Client: The target is the bacterial DNA-binding protein HU: MNKELLIEKLAAEAELSKKQAENAIASLTKIIITEMQAGNSVTIVGFGTFSPRVRHARGGVNPQNPTERISIPEVKVPKFKAGKTLKDALKK
The starting minibinder is: SNGILAALLSFIVEIFLKVMRASGLSRRDTIDALRDLRDEIQRIAGDHPDGRRVIRLINRIIRALQ

In silico complex, binder last:
């Protein structure tokens, strides 16, 4: 979606061709996905941290029998926490 | 702003969607993760026009999933 603007800025800032910048962003995206699926965090200093967070097991109801309470198992979900540099830039 | 902040925040949303799809998260878990992301963006950029734009994007995605 807004990848075209990000690609253009990266290419200019890093002195890459547009194609090289596109490939770099695609590769970075794949790396983050793979690491988070493996249970690892990815930190980009100053920008923020992508991490898998355990959503704790919780109670719910059986949809076929609403009077029955069931345990909903824990899952890993993505979380993002902004770093200081990003936060500071946003407050200016 | 020249839109770069909106592009960066949208990039984060895209990564979330791709991770959740690759992990096979349920629709409910996907909505929960998007709500958590919206809260973080609200905290850091809720007063910024680009932050509000991305919050509206997240809200549209959540509504489409409900």
């Amino acid at each position: 979606m807004n990848k075209e603007l990000l690609i253009e800025k990266l290419a200019a800032e890093a002195e890459l061709s547009k194609k090289q910048a596109e490939n770099a962003i695609a590769s970075l995206t794949k790396i983050i996905i793979t690491e988070m699926q493996a249970g690892n965090s990815v930190t980009i200093v100053g920008f923020g941290t992508f991490s898998p967070r355990v959503r704790h097991a919780r109670g719910g109801v059986n949809p076929q029998n609403p009077t029955e309470r069931i345990s909903i198992p824990e899952v890993k979900v993505p979380k993002f926490k902004a770093g200081k540099t990003l936060k500071d830039a946003l407050k200016k | 702003s020249n839109g770069i902040l909106a592009a960066l925040l949208s990039f984060i949303v895209e990564i979330f969607l791709k991770v959740m799809r690759a992990s096979g998260l349920s629709r409910r878990d996907t909505i929960d993760a998007l709500r958590d992301l919206r809260d973080e963006i609200q905290r850091i950029a809720g007063d910024h026009p680009d932050g509000r734009r991305v919050i509206r994007l997240i809200n549209r995605i959540i509504r489409a999933l409900q």

Consultant: Every structure and every effect on binding here is computed, not measured.

Client: What does F to G at binder position 16 do?

Consultant: F16, in helix 1, rests on the target's strand residues P78, K79 and F80. The mutation is strongly disfavored by the calculation. Glycine only grazes P78, so it probably leaves this patch uncovered and may loosen the helix.

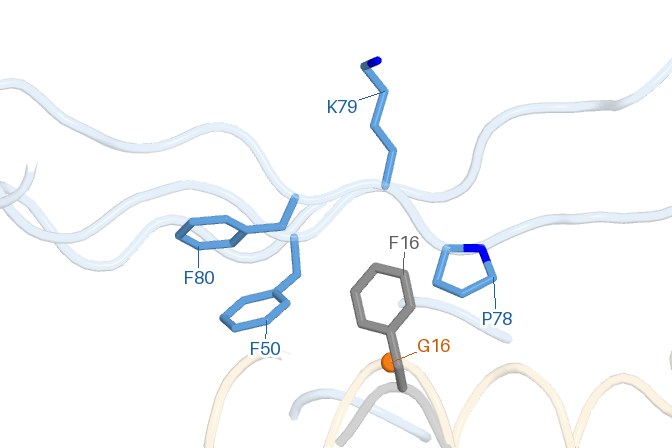
F to G at position 16, with the old side chain gray, the new residue orange, and target F50, P78, K79 and F80 blue. Here and below, any dashes link polar atoms that lie close in one sampled model; a bond that most other predictions lack is treated as absent in the text.

Client: And F to H at position 16?

Consultant: This replaces the same ring over target P78, K79 and F80. It is favored and becomes the best design so far. Histidine keeps P78 and F80, while binder L5, L8 and L9 gain contacts with target A89, F47 and L90, respectively. A smaller ring may let the helix settle closer.

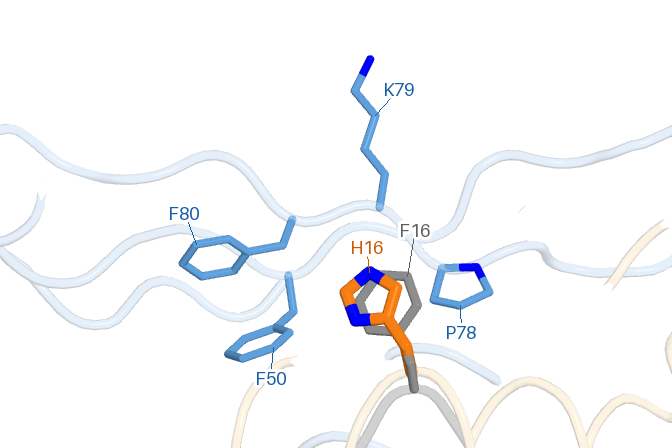
F to H at position 16, beside target F50, P78, K79 and F80.

Client: Keeping H16, what about I to A at position 4, S to R at 10, I to M at 15 and A to L at 33?

Consultant: I4 touches target L5, L6 and K9; S10 meets target M1; I15 sits against target T29, I32 and F50; and A33 brushes target V77. The calculation strongly disfavors the combination and cannot place the binder reliably. Disrupted nonpolar packing is plausible, but no single mutation can be blamed.

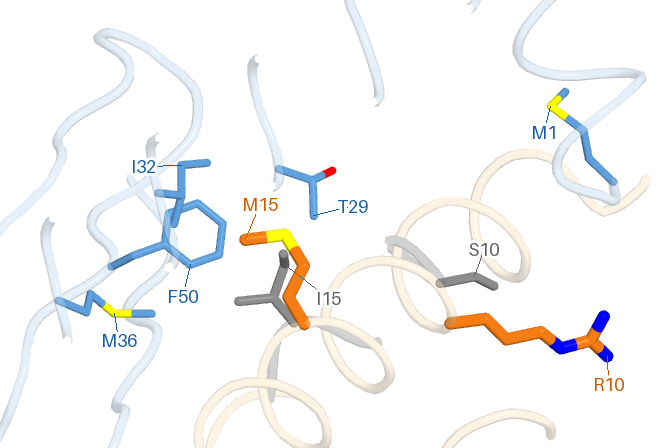
I to M at position 15 and S to R at 10, with target M1, T29, I32, M36 and F50.

Client: How does F to W at position 11 fare?

Consultant: F11 leans on target L6. Tryptophan is favored, and joins H16 in the best design so far. It keeps L6, reaches target L28, I32 and F47, and hydrogen bonds to target T29. The larger ring probably fills this nonpolar pocket better, while offering an NH that phenylalanine lacks.

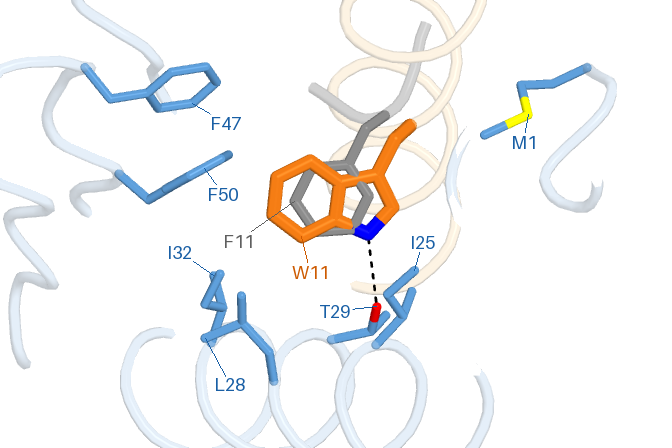
F to W at position 11, among target L28, T29, I32 and F47.

Client: What about I to F at position 12?

Consultant: I12 lies against the target's aromatic cluster of F47, F50 and F80. This design is disfavored by the calculation. F12 retains F50 and F80, but both it and binder W11 lose F47, suggesting that a rigid ring fits poorly and disturbs its neighbor.

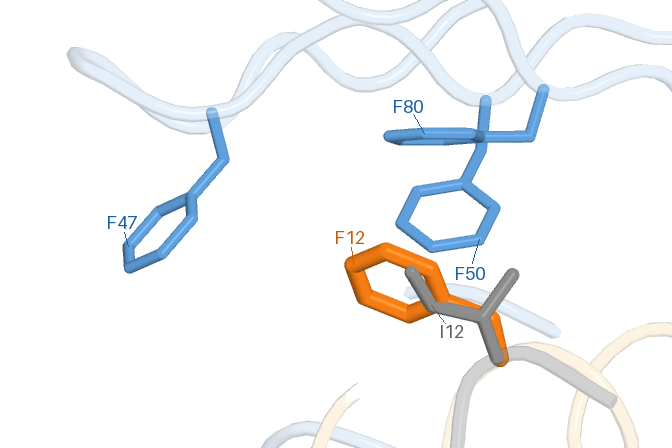
I to F at position 12, against target F47, F50 and F80.

Client: Suppose we combine L to A at position 5, I to K at 12, I to R at 15 and I to L at 44?

Consultant: Binder L5 touches target L90, I12 the aromatic cluster, and I15 target I32 and F50. Binder I44, in helix 2, meets target A82, K87 and L90. The set is heavily disfavored, with no dependable bound arrangement. Placing two charges against nonpolar surface is a likely cause, though this design cannot separate the mutations.

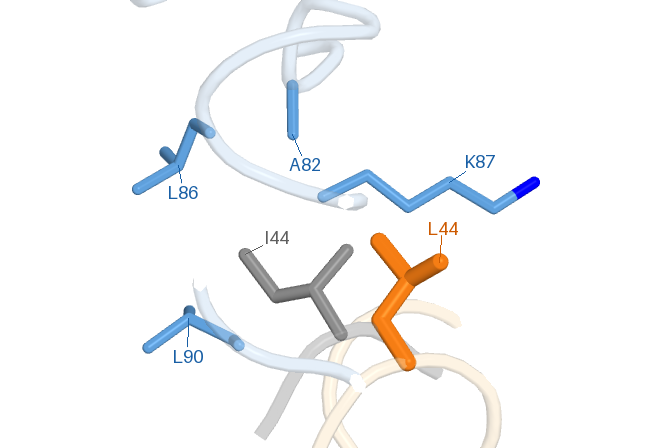
I to L at position 44, overlaid on the earlier design's pose, near target A82, L86, K87 and L90.

Client: And V to Q at position 19?

Consultant: V19 contacts target I33, M36 and P78. The calculation has no real preference, so valine stays. Glutamine loses I33 but hydrogen bonds to the backbone of target K76, perhaps an even trade.

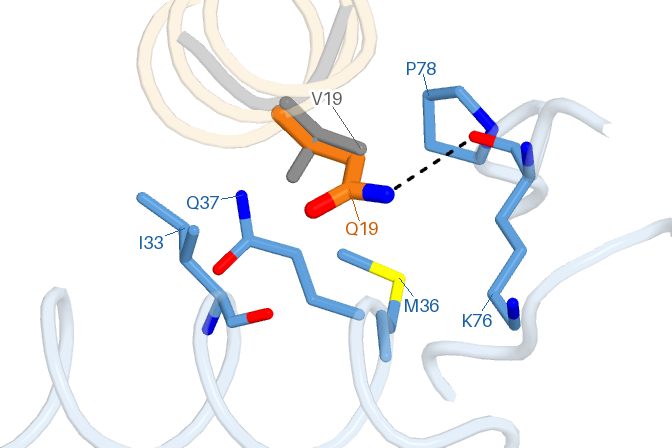
V to Q at position 19, with target I33, M36, K76 and P78.

Client: What happens with I to T at position 12?

Consultant: I12 sits on target F47, F50 and F80. Threonine is neither favored nor disfavored, and is not kept. It touches all three rings, so its compact branched shape seems sufficient despite the hydroxyl.

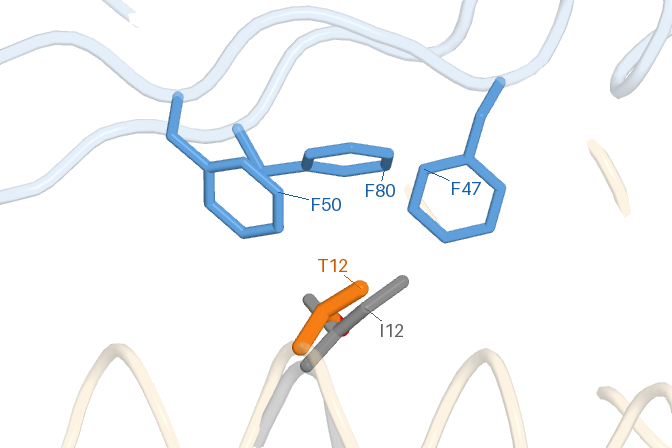
I to T at position 12, facing target F47, F50 and F80.

Client: How about L to R at position 5?

Consultant: Binder L5 rests on target L90. The result is about level, and leucine remains. Arginine also lies on L90, presumably using its carbon chain while its charge stays in water.

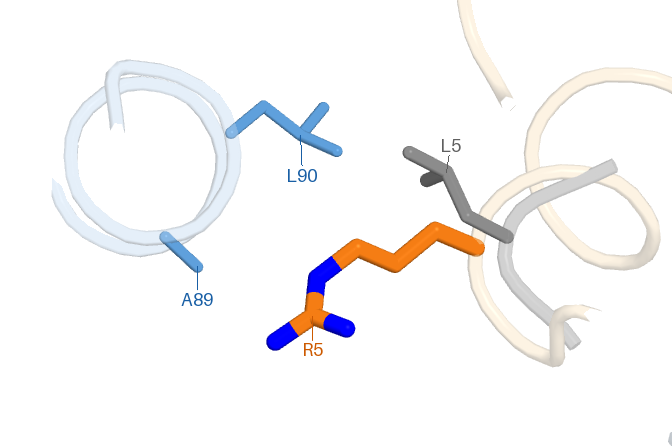
L to R at position 5, beside target A89 and L90.

Client: What of I to T at position 12, E to W at 14, H to W at 16 and I to Y at 44 together?

Consultant: I12 meets the aromatic cluster, E14 forms a salt bridge with target K3, H16 covers target P78 and F80, and binder I44 touches target A82, K87 and L90. The calculation disfavors this design by a wide margin. T12 and Y44 keep those partners, but W14 finds no stable one and W16 trades target F80 for K79. Binder D36 also loses its salt bridge to target K79. Since T12 alone is tolerated, the lost salt bridges and F80 packing are likelier causes.

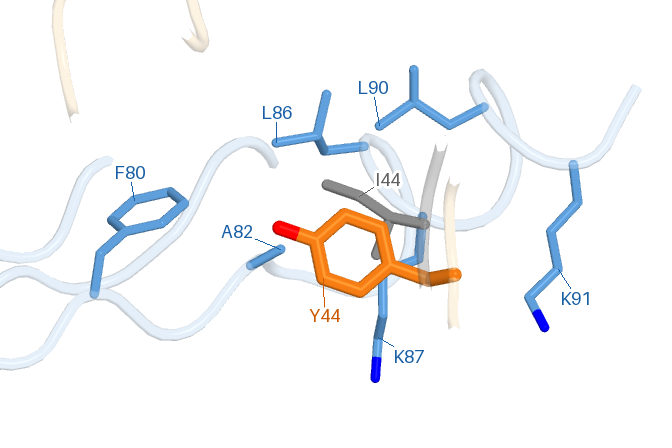
I to Y at position 44, near target A82, K87 and L90.

Client: What does I to R at position 15 do alone?

Consultant: I15 nestles against target I32 and F50. Arginine is strongly disfavored, and the binder's placement becomes uncertain. This nonpolar site probably cannot accommodate a long, charged side chain, which could also account for the earlier combination containing R15.

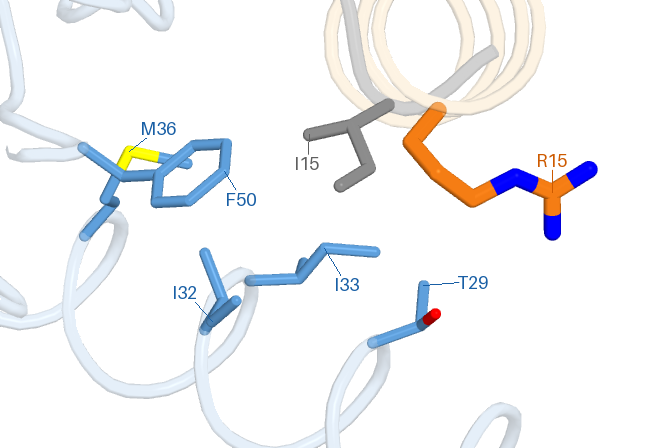
I to R at position 15, among target T29, I32, M36 and F50.

Client: And H to R at position 16?

Consultant: H16 lies over target P78 and F80. The calculation strongly disfavors the swap. Arginine hydrogen bonds to the P78 backbone, but leaves F80 and brings its positive charge near target K79. Binder E40 also loses its packing against target F80 and K81. Repulsion and lost packing likely outweigh the new bond.

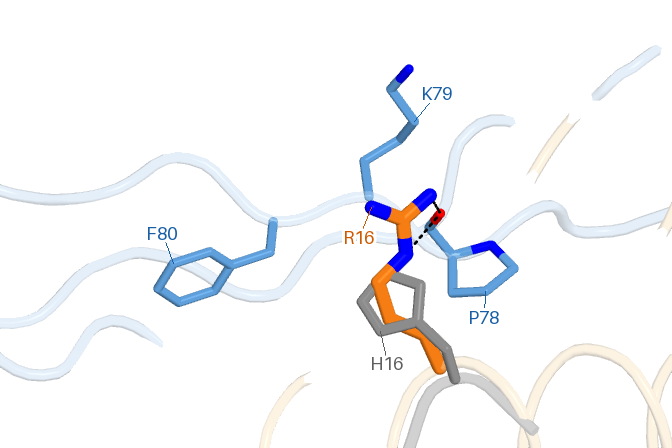
H to R at position 16, beside target P78, K79 and F80.

Client: What about I to V at position 4, I to V at 12, V to A at 19 and L to K at 37?

Consultant: I4 touches target L5, L6 and K9; I12 the aromatic cluster; and V19 target I33, M36 and P78. L37 skims target F80. The calculation is indifferent, so none is carried forward. V12 keeps all three rings, V4 retains only K9, and A19 loses M36. A hydrogen bond from K37 to the target's F80 backbone may offset the reduced packing.

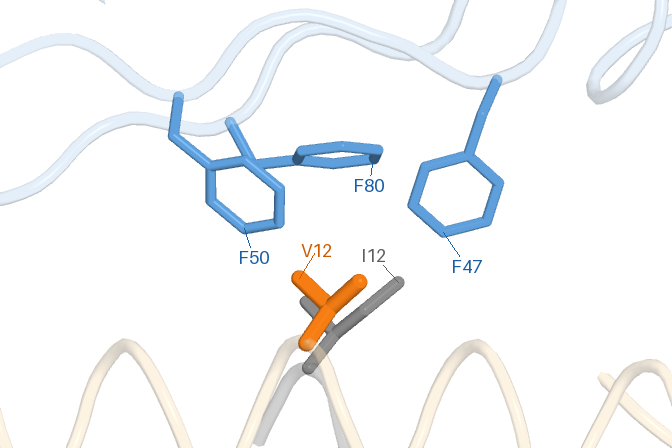
I to V at position 12, against target F47, F50 and F80.

Client: And L to Y at position 5, I to V at 12, V to F at 19 and M to A at 20?

Consultant: Binder L5 meets target L90; I12 the aromatic cluster; V19 target I33, M36 and P78; and M20 target P78. This combination is favored by the calculation, and all four enter the best design so far. Y5 adds target L86 and A89, while F19 adds target Q37, K76 and V77. V12 holds the cluster, and A20 has no lasting contact. Broader coverage by the two new rings may explain the gain, though neither mutation is isolated.

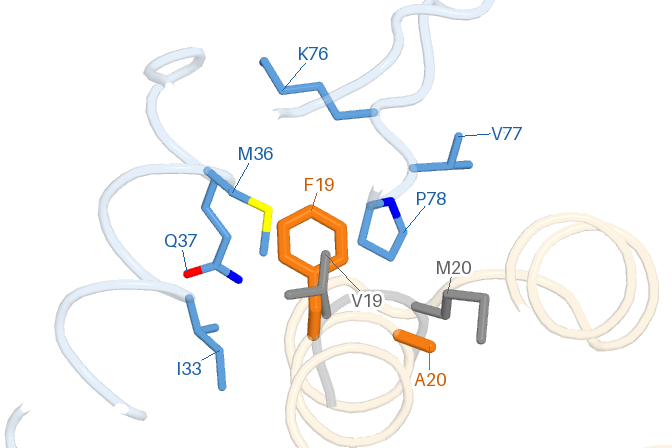
V to F at position 19 and M to A at 20, with target I33, M36, Q37, K76, V77 and P78.

Client: From there, what does R to E at position 43 do?

Consultant: R43 sits near the like charges of target K81 and K87, and its backbone hydrogen bonds to target K91. Reversing the charge is neither favored nor disfavored, so arginine stays. E43 only brushes K91, while binder E40 gains a salt bridge with K81. The contacts do not explain why this brings no benefit.

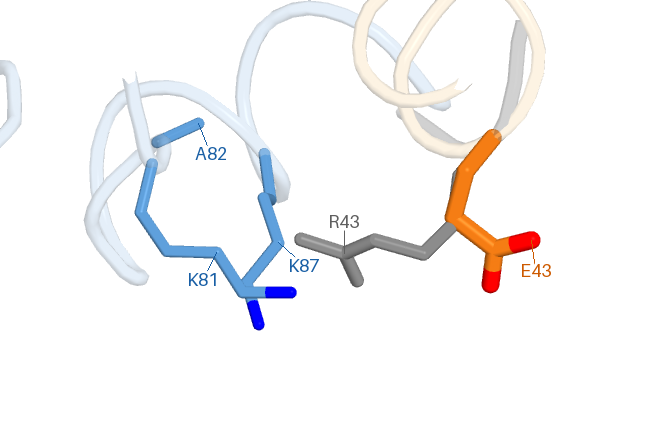
R to E at position 43, near target K81, A82 and K87.

Client: How about N to Y at position 2, V to M at 13, R to W at 43 and I to E at 44?

Consultant: Binder N2 grazes target L5 and K9, V13 has no steady partner, R43 lies by the same lysines, and binder I44 touches target A82, K87 and L90. The calculation rates this about even, and it is not kept. Y2 and M13 make no consistent contact, and W43 preserves the backbone bond. E44 loses A82 and L90 but forms a salt bridge with target K91, which may compensate.

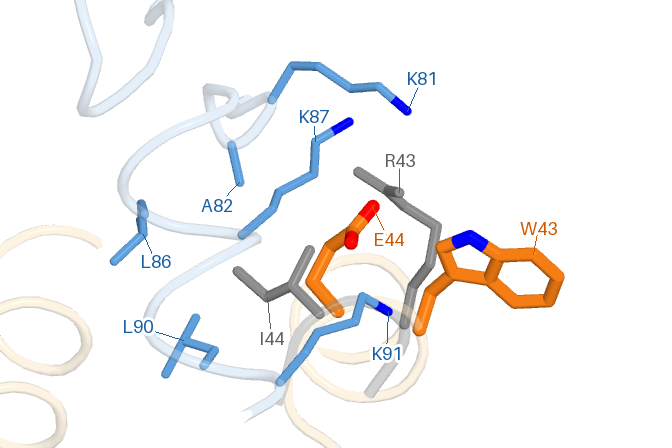
I to E at position 44 and R to W at 43, with target K81, A82, K87, L90 and K91.

Client: Which design is best overall?

Consultant: The one carrying Y5, W11, V12, H16, F19 and A20, which the calculation strongly favors over the start and models with a confident interface: SNGIYAALLSWVVEIHLKFARASGLSRRDTIDALRDLRDEIQRIAGDHPDGRRVIRLINRIIRALQ

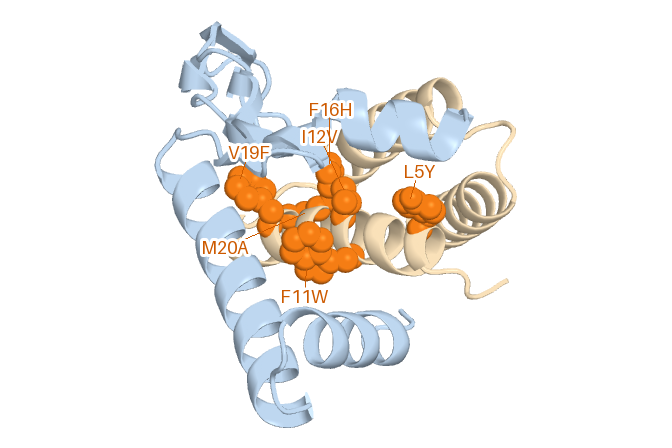
The whole final complex, with the target pale blue, the binder pale orange, and side chains that differ from the start as orange spheres.

Client: What does this target want from a binder?

Consultant: The predictions favor a largely nonpolar face on helix 1. At position 11 they prefer tryptophan, which packs broadly and hydrogen bonds to target T29. Position 12 suits a compact branched residue against target F47, F50 and F80, and position 15 suits isoleucine against target I32 and F50. At 16, histidine over target P78 and F80 is preferred to phenylalanine. Aromatic residues at 5 and 19 are favored together, in the company of V12 and A20.

Around that core, the modelled interface pairs binder E14, D29 and D36 with target K3, R55 and R53, respectively, as suits a positively charged surface. Helix 2 adds packing through binder L37, E40 and I44, while positions 5, 19 and 43 tolerate some polar substitutions.

The predictions argue against phenylalanine at 12, arginine at 15, and glycine or arginine at 16. They also suggest that a new hydrogen bond is worth little when it comes at the cost of nonpolar packing.